# Mutating an antibody Fv against a DUF6514 family protein

The target was a DUF6514 family protein from uncultured Oscillibacter sp., or possibly one domain of it.

Target sequence: MKEKLIASLQIACEPGLPLSLRYYLLEEVRGSGALYGIKVVEETTRAAAVAPGVTRNRQYASELIARLAGEGVTPAGLADVLAGLL

Starting Fv (heavy chain H: and light chain L:, each numbered sequentially; target residues take no prefix): VH: QVQLQESGPGLVKPSETLSLTCTVSGGSISSGYWSWIRQPPGKGLEWIGYIYYDGYANYNPSLKSRVTISVDTAKNQFSLNLNSVTAADTAVYYCARTEYSEVMGILFPAGMDVWGQGTPVTVSS VL: DIVMTQSPLSLPVTPGEPASMSCRSSQSLLMSRGVNLLDWYLQKPGQSPQLLIYLASKRASGVSDRFSGSGSGTNFTLKISRVEAEDVGVYYCMQSAGRTDTFGPGTKVDIK

Every structure and binding verdict here came from computation, and none from measurement.

## 1. H:Y53H

The predicted verdict on H:Y53H was an improved binder. In CDR-H2, the tyrosine had rested against the target's E3 and hydrogen-bonded to it, whereas the smaller histidine only grazed it. Elsewhere, H:Y100 settled against A48. The tyrosine's hydrogen bond was evidently dispensable, though the contacts did not clearly explain the gain. This variant became the baseline.

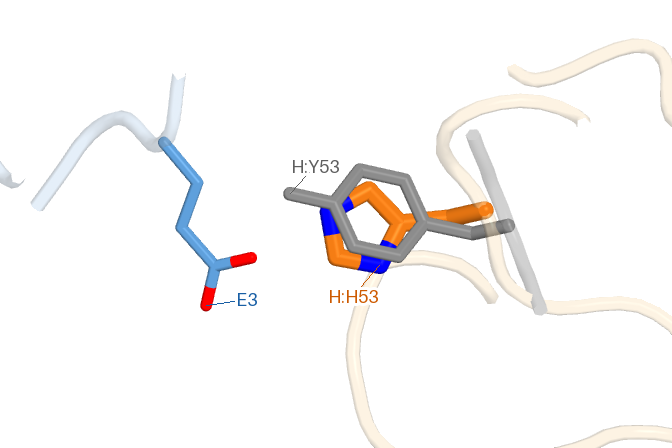
H:Y53H beside E3, with the old side chain in gray, the new one in orange and target residues in blue. Dashes in these pictures mark polar contacts in a single prediction; the description keeps to bonds found in a majority of the models.

## 2. H:Y100Q

When H:Y100Q was examined, predicted binding was essentially unaffected. The CDR-H3 tyrosine had hydrogen-bonded to the backbone of R46 and lain against A48. Glutamine merely brushed K39, R46 and A48, suggesting that the ring's contacts contributed little. The baseline kept its tyrosine.

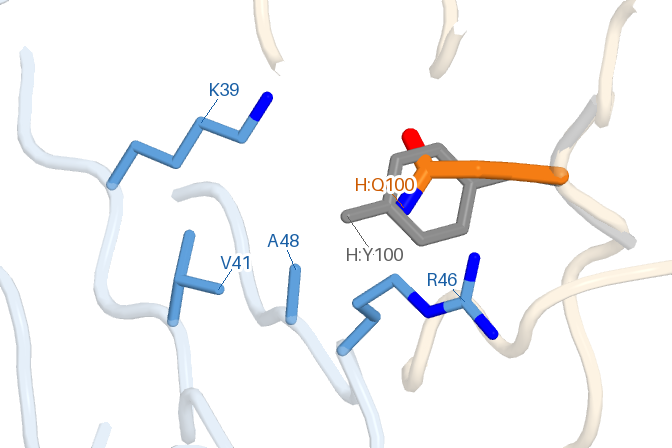
H:Y100Q with target residues K39, V41, R46 and A48.

## 3. H:G105Q

With H:G105Q applied, modelled binding stayed flat. This CDR-H3 glycine had scarcely reached A49, and glutamine made only glancing contact with A48, A49 and A79. There seemed to be room for a side chain but little for it to hold, and the mutation was not kept.

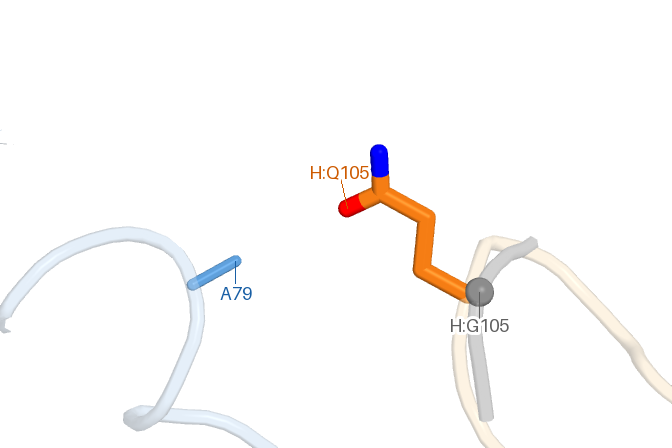
H:G105Q with target residue A79.

## 4. L:M31I

Grafting L:M31I onto the baseline improved its predicted grip. Both side chains at this CDR-L1 position sat against T45, so no new contact accounted for the gain. Isoleucine is branched and less flexible than methionine, and may have fitted the threonine with less loss of freedom. It was carried forward.

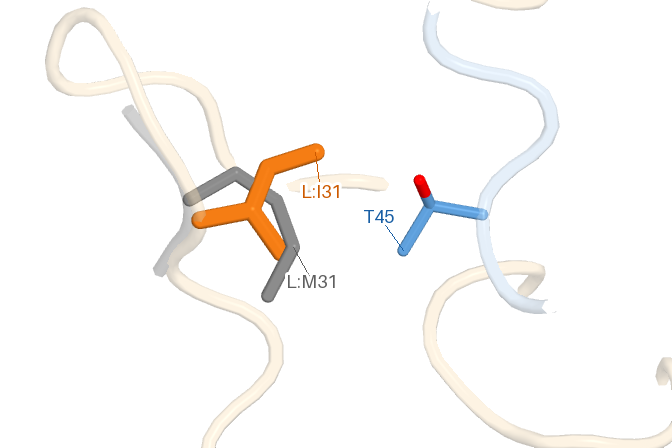
L:M31I with target residue T45.

## 5. L:A97D

The L:A97D variant was predicted to be an equivalent binder. Like alanine, aspartate only skimmed T44 and T45, but its CDR-L3 neighbours engaged more closely. L:G98 formed a backbone-to-backbone hydrogen bond with T44, while L:R99 hydrogen-bonded to S20 and leaned on E43. These additions brought no clear benefit, and the baseline stood.

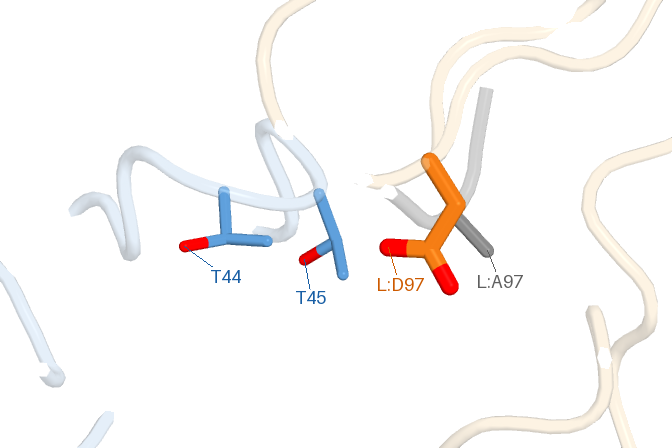
L:A97D with target residues T44 and T45.

## 6. H:I106L + L:A97D + L:D101E

Together, H:I106L + L:A97D + L:D101E enhanced predicted binding. In CDR-H3, isoleucine had contacted P75, and leucine covered both P75 and A76 on a target helix. In CDR-L3, the longer glutamate preserved the salt bridge to R46, while L:D97 stayed peripheral. The hydrogen bonds from L:G98 to T44 and L:R99 to S20 reappeared, and L:R99 also paired its backbone with that of T44.

Since L:A97D alone had been neutral, the gain probably needed at least one of the other mutations, but neither was tested singly. All three entered the baseline.

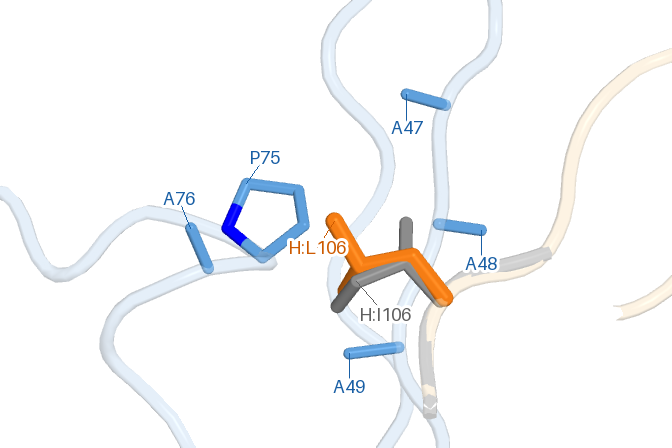
H:I106L with target residues A47, A48, A49, P75 and A76.

## 7. H:D54L + H:L106G + L:E101M

Applying H:D54L + H:L106G + L:E101M sent predicted binding sharply down. The variant could not be placed reliably on the target, so its contacts were unknown. In the baseline, H:D54 of CDR-H2 formed a salt bridge with R22 and a hydrogen bond with Y24, H:L106 covered P75 and A76, and L:E101 paired with R46. Stripping both charges and a hydrophobic side chain was plausibly too much, although the blame could not be divided. The variant was dropped.

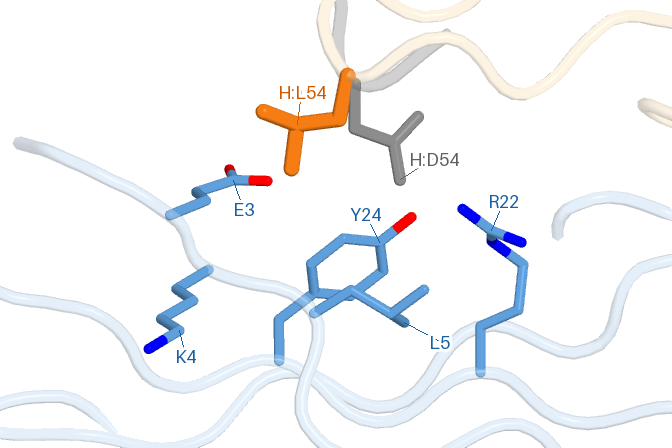
H:D54L, laid onto the earlier design's pose, with target residues E3, K4, L5, R22 and Y24.

## 8. H:Y56I + H:L106I + L:I31H

Introducing H:Y56I + H:L106I + L:I31H loosened the modelled grip. In CDR-H2, H:Y56 had lain across R22 and E43 and hydrogen-bonded to E43, but isoleucine retained only R22. H:I106 held P75 and let go of A76. The salt bridge from H:D54 to R22 also vanished, as did the contacts of H:Y100 with R46 and A48.

Meanwhile, L:H31 stayed against T45, reached A47 and hydrogen-bonded to E42, and L:R33 met A76. The losses apparently outweighed these gains, with no single mutation identifiable as the cause. None was retained.

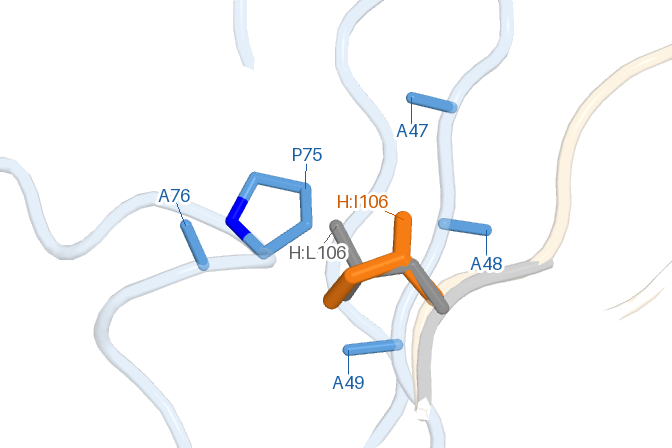
H:L106I with target residues A47, A48, A49, P75 and A76.

## 9. L:R99K

For L:R99K, the computed verdict was a comparable binder. Lysine preserved arginine's hydrogen bond to S20, its salt bridge with E43, and its packing and backbone bond with T44, and also rested on E43. Either long, positive side chain seemed to serve here. Arginine stayed in the baseline.

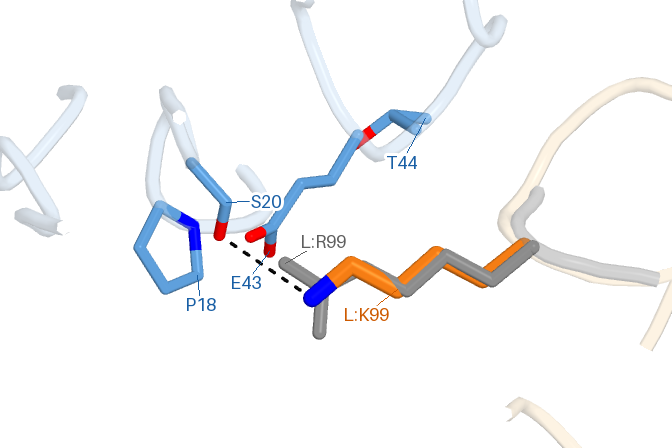
L:R99K with target residues P18, S20, E43 and T44.

## 10. H:Y52G + H:P109L + L:E101S

Predicted binding was greatly diminished by H:Y52G + H:P109L + L:E101S, and no trustworthy binding arrangement emerged. H:Y52 in CDR-H2 had hydrogen-bonded to E3 and K39 and lain against Y24, roles that glycine has no side chain to fill. H:P109 in CDR-H3 and L:E101 had held R46 through packing and charge, respectively. Disturbing both regions at once probably undermined the interface, and the set was discarded.

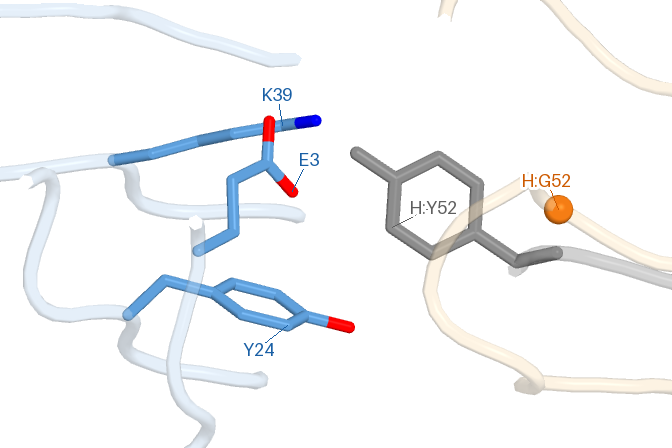
H:Y52G with target residues E3, Y24 and K39.

## 11. H:Y56R

With H:Y56R in place, expected binding went down. Arginine still lay against R22, but it brought positive charges close together and gave up the tyrosine's packing and hydrogen bond with E43. H:Y100 also slipped off A48. Repulsion from R22 was a likely contributor, and the baseline was unchanged.

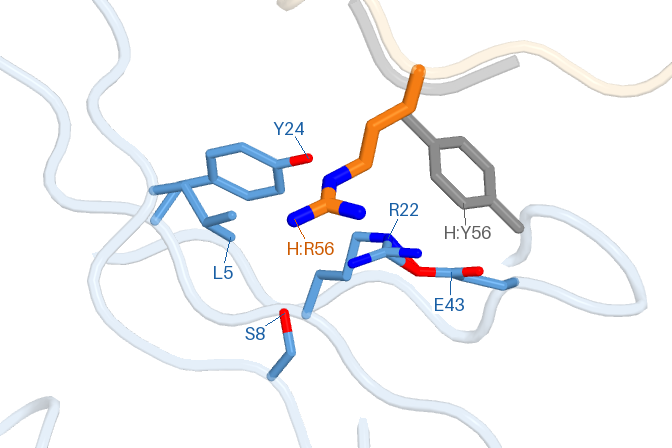
H:Y56R with target residues L5, S8, R22, Y24 and E43.

## 12. H:D54Y

Grafting on H:D54Y severely weakened the predicted grip and left no dependable model of the complex. Aspartate had paired with R22 while nestling against Y24 and hydrogen-bonding to it. Tyrosine is both uncharged and much bulkier, so lost charge pairing, crowding or both could have been responsible. This single mutation showed the sensitivity of a position also changed in variant 7. The aspartate was kept.

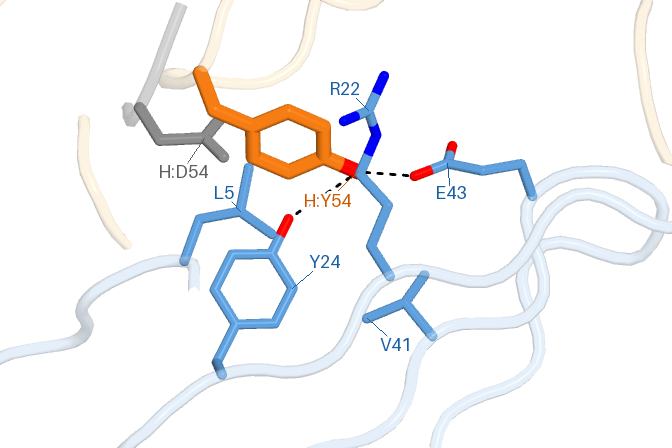
H:D54Y with target residues L5, R22, Y24, V41 and E43.

## 13. H:Y56E

H:Y56E was predicted to give a binder on a par with the baseline. Glutamate rested on R22 and formed a salt bridge with it, but traded the tyrosine's contacts with E43 for an unfavourable approach between negative charges. These effects may have cancelled. Set beside H:Y56R, this suggested that the charge of R22 mattered more here than that of E43. Tyrosine, which could engage both without repulsion, remained.

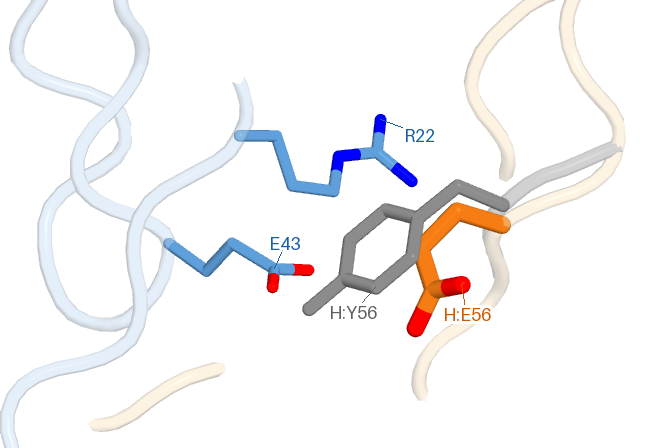
H:Y56E with target residues R22 and E43.

## 14. H:F108N

When H:F108N was examined, computed binding was reduced. The CDR-H3 phenylalanine had covered A47, which the smaller, polar asparagine hardly reached. H:L106 shifted from A76 to A47, and L:R33 moved against A76 and hydrogen-bonded to its backbone. This rearrangement apparently could not replace a nonpolar ring over the alanine's methyl group, and the mutation was set aside.

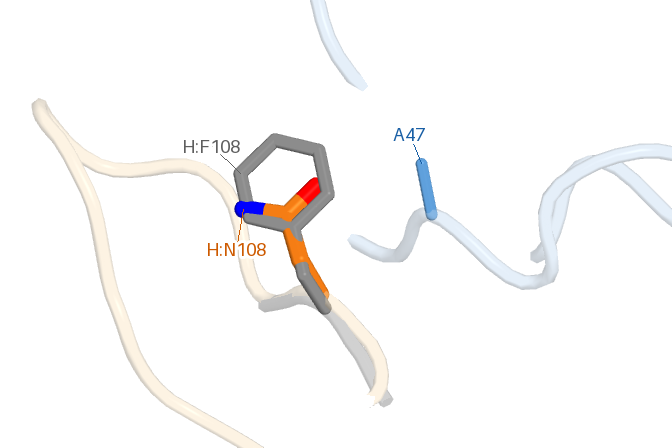
H:F108N with target residue A47.

## 15. H:F108W + H:P109L + L:I31F

Once H:F108W + H:P109L + L:I31F was applied, predicted binding fell steeply. Each residue kept its predecessor's partner: H:W108 lay on A47, H:L109 on R46 and L:F31 on T45. The contacts therefore did not explain the drop. Three larger side chains may have crowded this short stretch, or losing proline may have relaxed CDR-H3. H:P109L had also featured in variant 10 but was never tested alone. The baseline was retained.

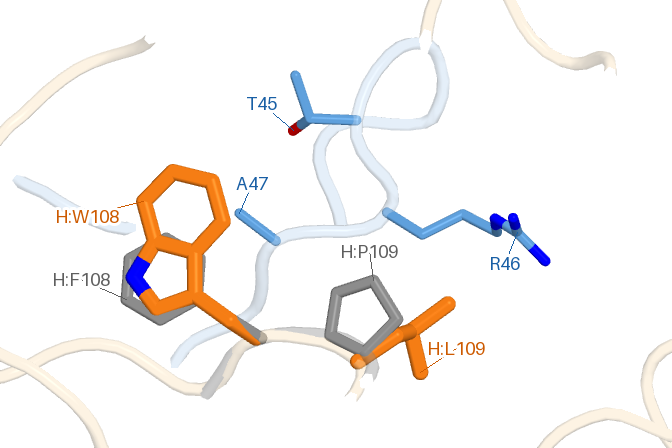
H:F108W + H:P109L with target residues T45, R46 and A47.

## 16. H:H53F + L:D97S + L:R99M

Adding H:H53F + L:D97S + L:R99M greatly loosened the modelled grip. Phenylalanine sat against E3, as histidine did in this baseline, and serine only brushed T44. Methionine lay against E43 and T44 but lacked arginine's salt bridge to E43 and hydrogen bond to S20. The backbone bonds from positions L:98 and L:99 to T44 were lost too. Given that lysine had been tolerated, the loss of this polar network was a plausible cause, though the mutations were not separated. None was adopted.

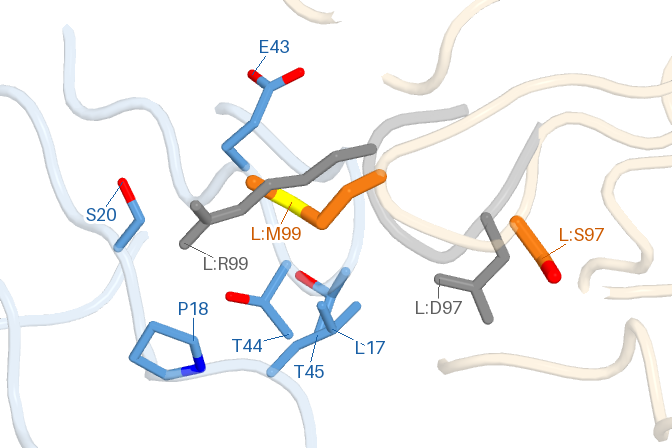
L:R99M + L:D97S with target residues L17, P18, S20, E43, T44 and T45.

## The final design and what the target wants

The best design was variant 6, carrying H:Y53H + H:I106L + L:M31I + L:A97D + L:D101E. It was predicted to bind far better than the starting Fv, with a confidently modelled interface.

Final sequence: VH: QVQLQESGPGLVKPSETLSLTCTVSGGSISSGYWSWIRQPPGKGLEWIGYIYHDGYANYNPSLKSRVTISVDTAKNQFSLNLNSVTAADTAVYYCARTEYSEVMGLLFPAGMDVWGQGTPVTVSS VL: DIVMTQSPLSLPVTPGEPASMSCRSSQSLLISRGVNLLDWYLQKPGQSPQLLIYLASKRASGVSDRFSGSGSGTNFTLKISRVEAEDVGVYYCMQSDGRTETFGPGTKVDIK

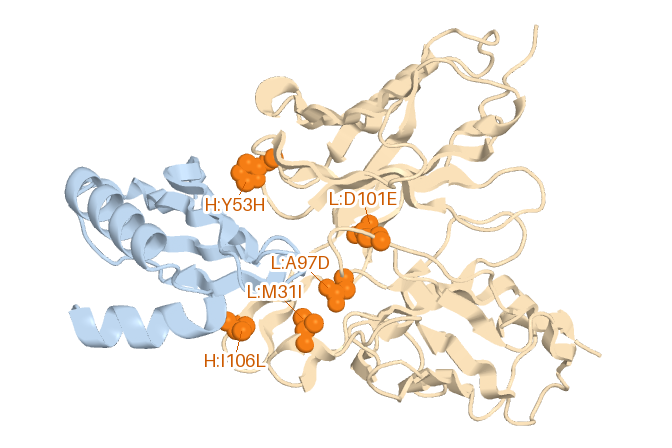
The whole final complex, with the target in pale blue, the binder in pale orange and side chains that differ from the start as orange spheres.

On the target's strands, the predictions favored a small, acidic residue at H:54 facing R22 and Y24, the position with the clearest single-mutation evidence. Nearby, they favored histidine over tyrosine at H:53 and accepted tyrosine or glutamate at H:56. H:Y52 linked E3, Y24 and K39, although its contribution was not isolated.

Around E43 to R46, they favored isoleucine at L:31 against T45 and accepted arginine or lysine at L:99. R46 was held by an acid at L:101, with H:Y33, H:Y50 and H:P109 gathered around it. Farther along, the favored design offered nonpolar side chains: H:F108 over A47, H:L107 against A48 with a backbone bond to it, and H:L106 on P75 and A76. Glutamine at H:100 or H:105 made little difference.

The predictions argued against tyrosine at H:54, arginine at H:56 and asparagine at H:108. On the less direct evidence of combined mutations, they also discouraged removing the charges at L:99 and L:101, replacing H:Y52 or H:P109, and enlarging several side chains at once around T45 to A47.